# Substitutions in an antibody Fv against a bacterial Ig-like domain-containing protein from Bacteroidales

Target sequence: MLETYINSLDIRMELEDSIFSMYPDTLHMNIINNSDYKLLTGSRYSMKYFESGIWKSISQLENTIWADVEIPVDPQSSRGSDAILFIRNLKPGRYRIEKEFSIVIPTIKRSPNNIRITLSDEFILK

Starting Fv, with heavy and light chains each numbered sequentially: VH: EVQLVESGGGLVQPGGSLRLSCAASGFDFDFILMHWVRQAPGKGLEWVASIKATSGSTSYADSVKGRFTISADTSKNTAYLQMNSLRAEDTAVYYCARKADGPEGGTAFHYWGQGTLVTVSS VL: DIQMTQSPSSLSASVGDRVTITCRASQSRYNEVAWYQQKPGKAPKLLIYSTDKLQSGVPSRFSGSRSGTDFTLTISSLQPEDFATYYCQQKDVIYYTFGQGTKVEIK

In silico complex, binder last:
Amino acid sequence: MLETYINSLDIRMELEDSIFSMYPDTLHMNIINNSDYKLLTGSRYSMKYFESGIWKSISQLENTIWADVEIPVDPQSSRGSDAILFIRNLKPGRYRIEKEFSIVIPTIKRSPNNIRITLSDEFILK
Amino acid sequence: EVQLVESGGGLVQPGGSLRLSCAASGFDFDFILMHWVRQAPGKGLEWVASIKATSGSTSYADSVKGRFTISADTSKNTAYLQMNSLRAEDTAVYYCARKADGPEGGTAFHYWGQGTLVTVSS
Amino acid sequence: DIQMTQSPSSLSASVGDRVTITCRASQSRYNEVAWYQQKPGKAPKLLIYSTDKLQSGVPSRFSGSRSGTDFTLTISSLQPEDFATYYCQQKDVIYYTFGQGTKVEIK
């Protein structure tokens, strides 16, 4: 019931461009929040590479030091968000960028209810 | 080369429904945002809706939200606009459009179909 | 729309004249504007993208520029085939907005 309700919320992440002929320095993303809830995220993202039918994690990001920031997305709004690509030696192929968001559900006192969702979008590096 | 062909326009009464199609060729339909832009007679251009076929991600102009549904069938390289609860002010030529690949082309619509006319009249 | 204010709404000019059309853009994530030409009964045709980049096949008499939030399309020497309506366009995160249009008529 709660999980079904959360999955019904119109919350998405969408890349501005999804096909690249050269390795981009930055992925420009749009966060679409058509829900009544505030979202929170940070600078952190992860990426996966599609190979042989399987999405494989790009481990170079696991040891990255991310800026400690909080980035809100207001209810019923959309916001631009950029991911600076500092992963080296990416091969041509199919990739997926992933970001975790917290859905802020007001609770009675002192216990913010952080429901976590992962938003993603795919791109092709030629 | 890239080609976009709209179809499905016609005359419909207020409150009625109509489904438009945008058949695409000459590019990989996956990973591309497809757009509908309309133009009422004697008026300017108005963006209506967008879809990315692979994810099903959609966006709508406020003027059509709740009444129109954009969809895509990647196996047919076709985007659709289901228009419900039509009003006289929805009378327009409907174009499909897309941007060029990659960031070099910016956010402009490089490719347009020739349009299909929708007339909403009693 | 209020977010894209295009001026003038119409103008008359002679062949050879320099024509200037202005859009005042609201906020744009990429600080860029596109310009389109549209002739009656035809789809819009892209002239300028990313504020000042000329689309392939478009004559060099067309140019785009920016000063602050004002974006300008210039036709350096108007030709008979330039009779058309011109639109500017920007993107605000996920929304696309067009100017109201400028109709260019020959005297």

Every structure and outcome here was a computed prediction, not a laboratory measurement.

## Trial 1: heavy Pro103Ala + light Ile94Val

Carrying heavy Pro103Ala + light Ile94Val, the modelled complex appeared less stable than the starting design, which remained the running best. In CDR-H3, Pro103 had packed on target Asp17 and Phe20, which alanine only grazed. In CDR-L3, valine kept the isoleucine's contacts with target Asn30 and Ile32 but lost Ser78. Both substitutions removed nonpolar surface, a plausible source of the cost.

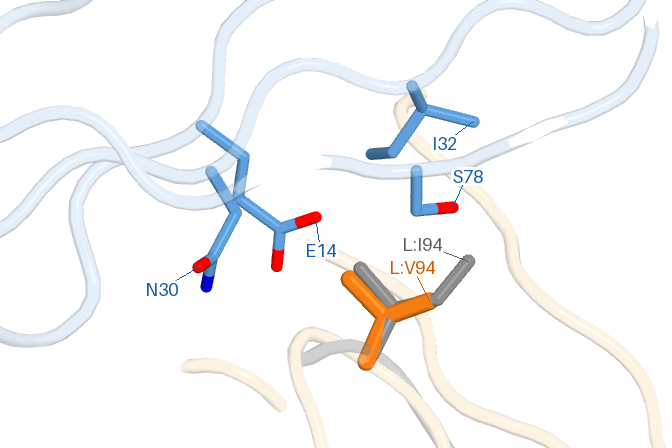
Light Ile94Val near target Asn30, Ile32 and Ser78, with the old side chain gray, the new one orange and target residues blue. In every panel, a dashed line is a polar contact in that particular model; the text goes by what most predictions agree on, which may be fewer bonds.

## Trial 2: heavy Gly56Asp + Glu104Ser

What heavy Gly56Asp + Glu104Ser produced was much weaker predicted binding. Neither position, in CDR-H2 and CDR-H3 respectively, touched the target steadily before or after. Elsewhere, heavy Leu33 lost its packing on target Glu14, and heavy Asp101 on target Ile19. Local contacts did not explain the result, though replacing a flexible glycine might have altered the loop's shape.

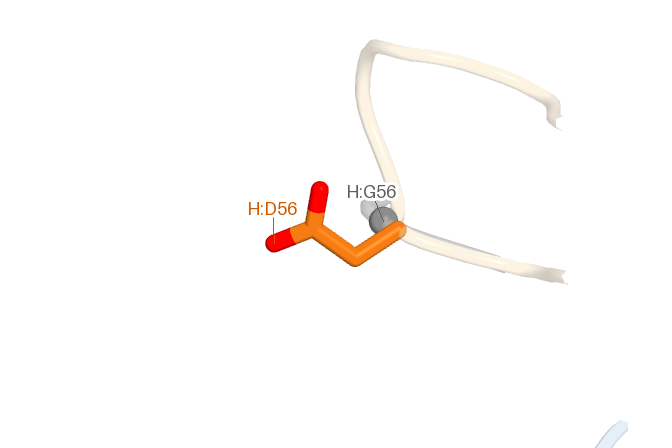
Heavy Gly56Asp, with no target residue close enough to be drawn.

## Trial 3: heavy Phe31His + Lys52Arg

Under heavy Phe31His + Lys52Arg, predicted affinity fell sharply, and the binder could not be placed reliably. Phe31 in CDR-H1 had rested against target Ser18, Ile19, Glu122 and Ile124. Lys52 in CDR-H2 had hydrogen-bonded to target Ser18 and formed a salt bridge with Asp121. Histidine may have been too polar for the isoleucines, or arginine too bulky despite keeping the charge.

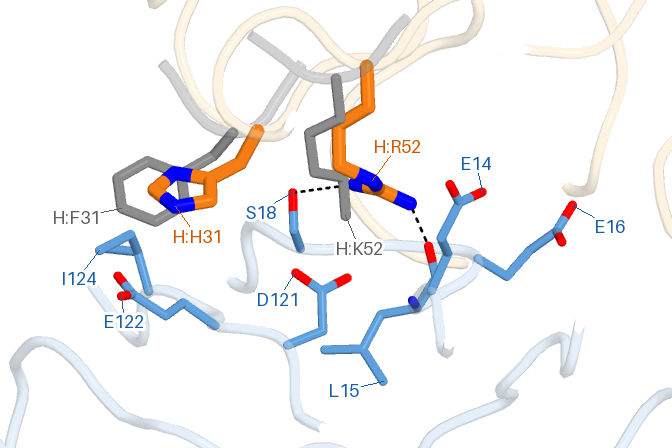
Heavy Phe31His + Lys52Arg, with target residues including Ser18, Asp121, Glu122 and Ile124.

## Trial 4: heavy Leu33Lys + Thr54Ser

With heavy Leu33Lys + Thr54Ser in place, the running best was predicted to be outperformed, and both substitutions were carried forward. Leu33 in CDR-H1 had merely packed against target Glu14, whereas lysine formed a salt bridge with it. Ser54 in CDR-H2 brushed target Asp121, where threonine had made no steady contact. Light Lys91 lost its packing on target Glu16. Pairing the carboxylate with a positive charge was the likeliest benefit, although it was not tested alone.

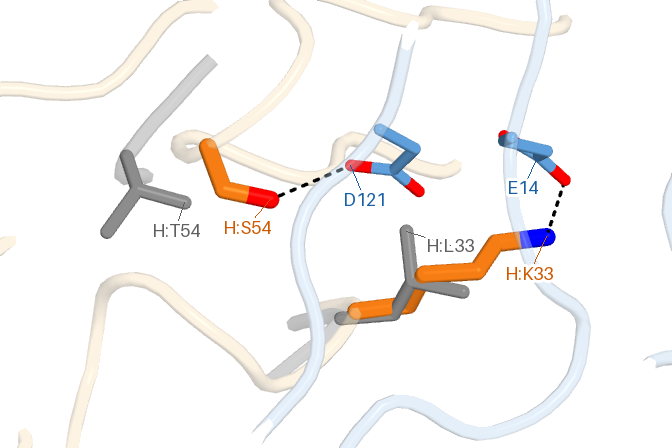
Heavy Leu33Lys + Thr54Ser beside target Glu14 and Asp121.

## Trial 5: heavy Pro103Ser + light Tyr95Pro

Carrying heavy Pro103Ser + light Tyr95Pro, the predicted complex appeared far less stable than the running best. No dependable binding arrangement emerged. Serine removed the ring that had lain against target Asp17 and Phe20. Tyr95 had only skimmed target Ser78, but proline restricts the backbone and could have distorted CDR-L3.

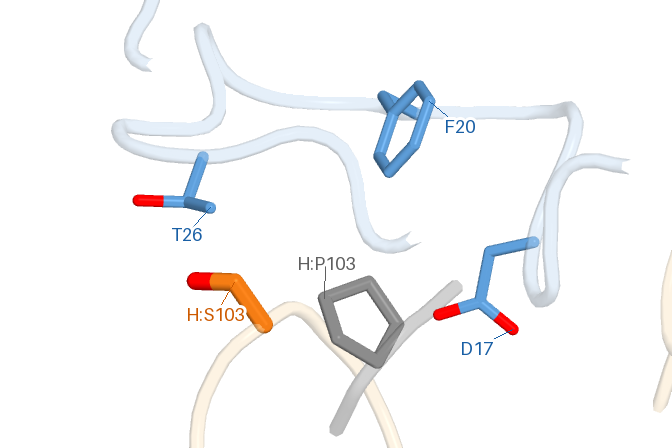
Heavy Pro103Ser with target Asp17, Phe20 and Thr26.

## Trial 6: heavy Lys33His + Ser57Asp

Heavy Lys33His + Ser57Asp produced weaker predicted binding. Histidine, usually neutral, packed on and hydrogen-bonded to target Glu14 but gave up the salt bridge. Ser57 in CDR-H2 had hydrogen-bonded to target Arg12 and Glu14; aspartate lost those bonds, rested on Arg12 and put negative charge near Glu14. Light Lys91 regained its packing on target Glu16, but the electrostatics around Glu14 had probably worsened.

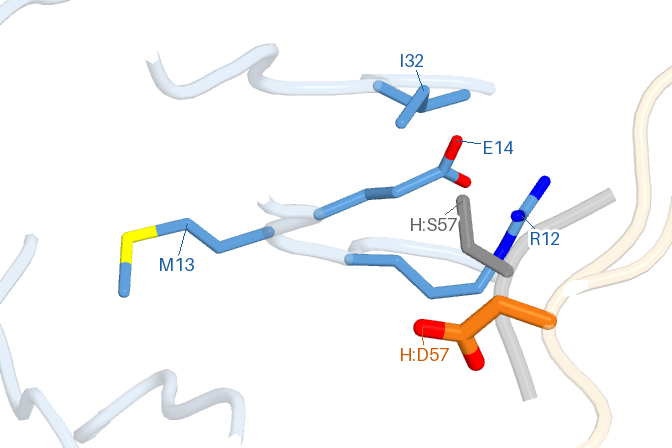
Heavy Ser57Asp with target Arg12, Met13, Glu14 and Ile32.

## Trial 7: heavy Ser55Tyr + Ser57Asp

Under heavy Ser55Tyr + Ser57Asp, the computed affinity moved downward. Ser55 in CDR-H2 had hardly reached target Asp121, whereas tyrosine packed along Ser120, Asp121 and Glu122 and hydrogen-bonded to Ser120 and Glu122. Asp57 again lost the serine's hydrogen bonds, this time lying near both target Glu14 and Asp121. Repulsion may have outweighed whatever the tyrosine added.

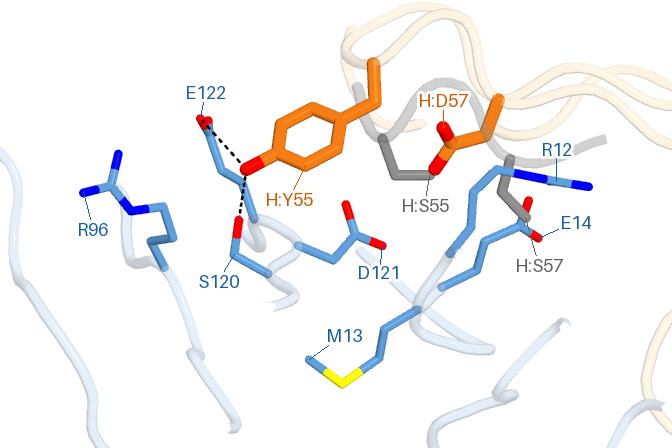
Heavy Ser55Tyr + Ser57Asp, with target residues including Arg12, Glu14, Ser120, Asp121 and Glu122.

## Trial 8: heavy Asp101Phe + light Tyr30Leu

Against heavy Asp101Phe + light Tyr30Leu, the running best remained the better predicted binder. Phenylalanine in CDR-H3 kept the packing on target Ile19 but lost the aspartate's salt bridge with Lys126. In CDR-L1, Tyr30 had packed on and hydrogen-bonded to target Glu16, while leucine made no lasting contact. Gains elsewhere, including a bond from heavy Lys52 to the target Leu15 backbone, apparently did not offset these polar losses.

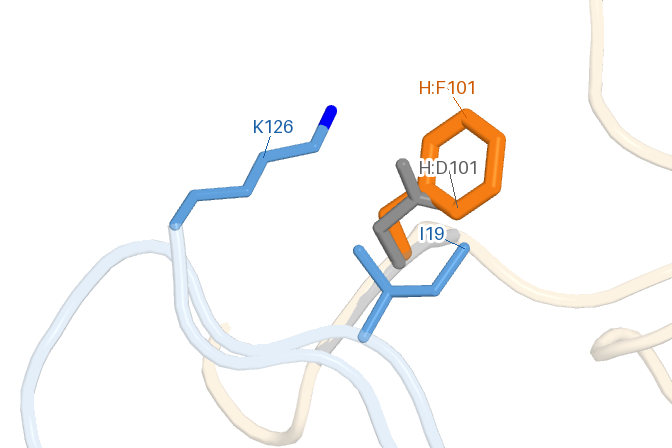
Heavy Asp101Phe beside target Ile19 and Lys126.

## Trial 9: heavy Gly102Ser + light Tyr95Phe

Carrying heavy Gly102Ser + light Tyr95Phe, the modelled complex appeared less stable than the running best. Gly102 in CDR-H3 had made a backbone-to-backbone hydrogen bond with target Ile19; serine lost it and only brushed Asp17 and Ile19. Phe95 grazed target Ser78 as tyrosine had, and heavy Ser57 stopped packing on target Glu14. The backbone bond may have required a conformation or close approach that glycine allowed more easily.

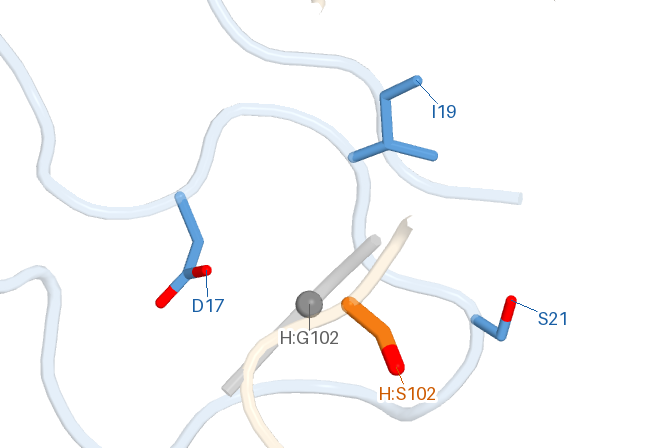
Heavy Gly102Ser with target Asp17, Ile19 and Ser21.

## Trial 10: heavy Lys52Asn + light Arg29Lys

What heavy Lys52Asn + light Arg29Lys gave was far weaker predicted binding. The short, neutral asparagine lost the hydrogen bond to target Ser18 and the salt bridge with Asp121. Arg29 in CDR-L1 had engaged the target Met29 backbone, Gly80 and Asp82, but lysine held none of them. Light Tyr30 also left target Glu16, though heavy Lys33 gained a bond to the target Leu15 backbone. Together with trial 3, this suggested that reach and shape mattered alongside charge.

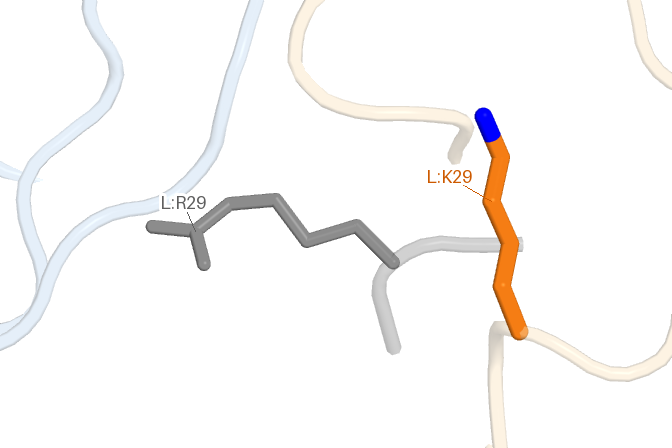
Light Arg29Lys, with the old binder laid onto the new pose and no target residue near enough to be drawn.

## Trial 11: heavy Phe31Ser + Thr107Gln

Under heavy Phe31Ser + Thr107Gln, predicted affinity dropped steeply. Ser31 kept contact with target Ile19 but lost Ser18, Glu122 and Ile124. Gln107 in CDR-H3 packed on target Glu16, which threonine had scarcely touched. Losing the broad aromatic surface seemed the likelier cause, consistent with trial 3.

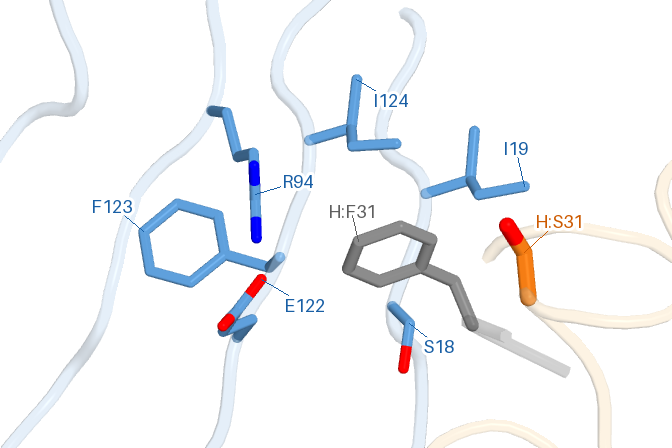
Heavy Phe31Ser, with target residues including Ser18, Ile19, Glu122 and Ile124.

## Trial 12: heavy Ser55Gln + light Ile94Val

Once heavy Ser55Gln + light Ile94Val went ahead, the running best was outperformed as a predicted binder, and both substitutions were kept. Gln55 packed on target Glu14 and Asp121, hydrogen-bonded to Asp121 and made a backbone hydrogen bond with Arg12. Heavy Lys52 gained a bond to the target Leu15 backbone, while heavy Ser57 and Thr58 lost theirs to target Arg12. Val94 matched the isoleucine's packing on target Asn30 and Ile32. A neutral hydrogen-bond donor plausibly suited this acidic patch, and the tolerance of valine hinted that Pro103Ala had been the problem in trial 1.

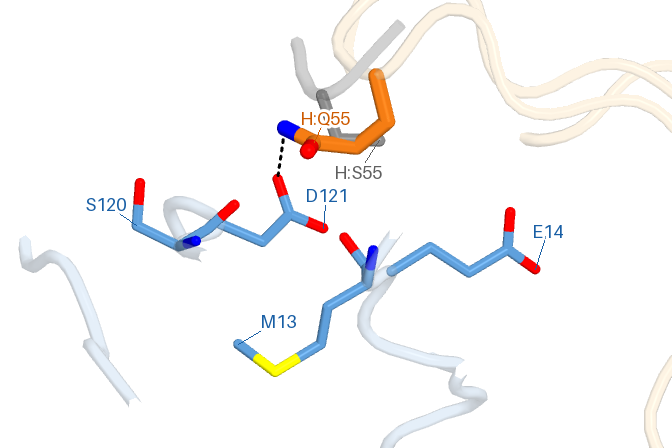
Heavy Ser55Gln with target Met13, Glu14, Ser120 and Asp121.

## Trial 13: heavy Gln55Ser + Thr107Asn

Carrying heavy Gln55Ser + Thr107Asn, the predicted complex appeared more stable, and this design became the running best. The restored Ser55 lost the bond to target Arg12 but still packed on Glu14 and Asp121, with a backbone hydrogen bond to Asp121. Heavy Ser57 regained its packing on target Glu14. Asn107 only brushed target Glu16, on which threonine had been packing. The contacts did not clearly explain the gain, but glutamine at 55 was evidently dispensable.

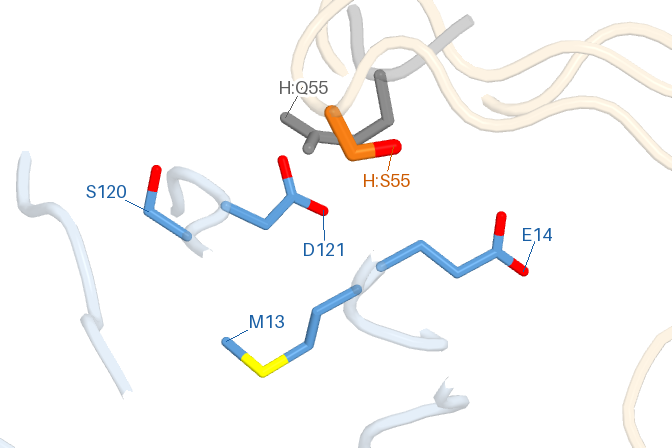
Heavy Gln55Ser with target Met13, Glu14, Ser120 and Asp121.

## Trial 14: light Glu32Thr + Val94Gly

Light Glu32Thr + Val94Gly produced much weaker predicted binding. Position 32 in CDR-L1 had no steady target contact in either form, while glycine abolished the packing on target Asn30 and Ile32. The binder shifted: heavy Phe31 traded target Ser18 for Arg94, and heavy Lys33 lost its packing on target Glu14. The branched side chain at light 94 had probably helped hold the Fv in position.

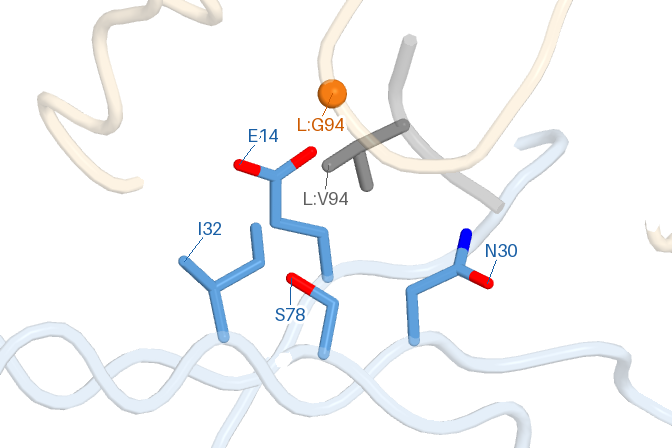
Light Val94Gly near target Asn30, Ile32 and Ser78.

## Trial 15: heavy Ser55Trp + Asn107Asp

Under heavy Ser55Trp + Asn107Asp, the computed affinity moved far downward. Tryptophan packed on target Asp121 and Glu122 but lost the serine's Glu14 contact and backbone bond to Asp121. Heavy Ser54 and Gly56 lost their bonds to target Asp121 and Arg12 respectively, although heavy Ser57 and Thr58 regained bonds to Arg12. Asp107 placed negative charge beside target Glu16. A disturbed CDR-H2, repulsion or both could have been responsible.

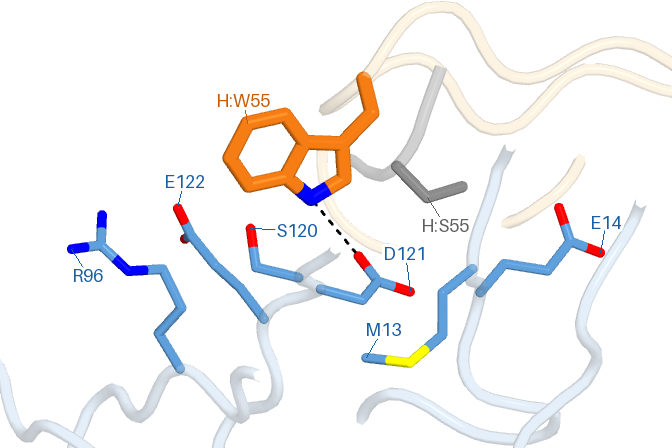
Heavy Ser55Trp, with target residues including Glu14, Asp121 and Glu122.

## The final design and what the target wants

The overall best came from trial 13. It carried heavy Leu33Lys + Thr54Ser + Thr107Asn and light Ile94Val, and was predicted to bind far better than the start, with a confidently modelled interface.

Final sequence: VH: EVQLVESGGGLVQPGGSLRLSCAASGFDFDFIKMHWVRQAPGKGLEWVASIKASSGSTSYADSVKGRFTISADTSKNTAYLQMNSLRAEDTAVYYCARKADGPEGGNAFHYWGQGTLVTVSS VL: DIQMTQSPSSLSASVGDRVTITCRASQSRYNEVAWYQQKPGKAPKLLIYSTDKLQSGVPSRFSGSRSGTDFTLTISSLQPEDFATYYCQQKDVVYYTFGQGTKVEIK

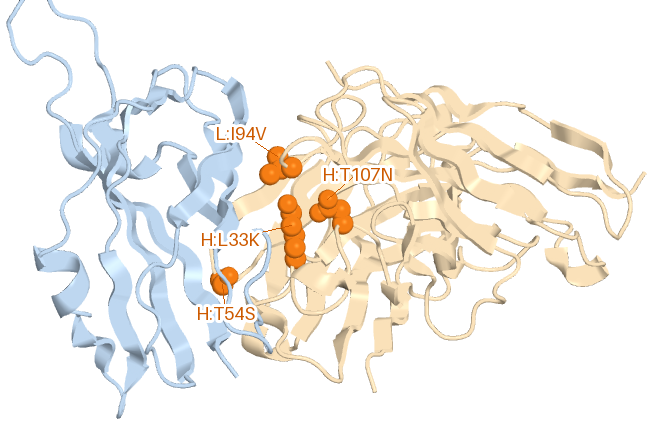
The whole final complex, with the target pale blue, the binder pale orange and side chains that differ from the start as orange spheres.

The predictions favored positive charges facing the target's acidic residues: heavy Lys33 at Glu14, heavy Lys52 at Asp121, heavy Lys99 at Asp17 and light Lys91 at Glu16. The last two persisted but were never substituted. Small, neutral residues at heavy 54 to 57 supplied hydrogen bonds to target Arg12, Glu14 and Asp121.

They also favored an aromatic ring at heavy 31 against target Ile19 and Ile124, heavy Gly102 and Pro103 along the target loop from Asp17 to Phe20, and valine or isoleucine at light 94 against target Asn30 and Ile32.

Designs were predicted to fare worse with aspartate at heavy 56, 57 or 107, large aromatics at heavy 55, replacements for heavy Phe31, Lys52, Gly102 or Pro103, or glycine at light 94. Since substitutions always came in pairs, each of these preferences remained an inference.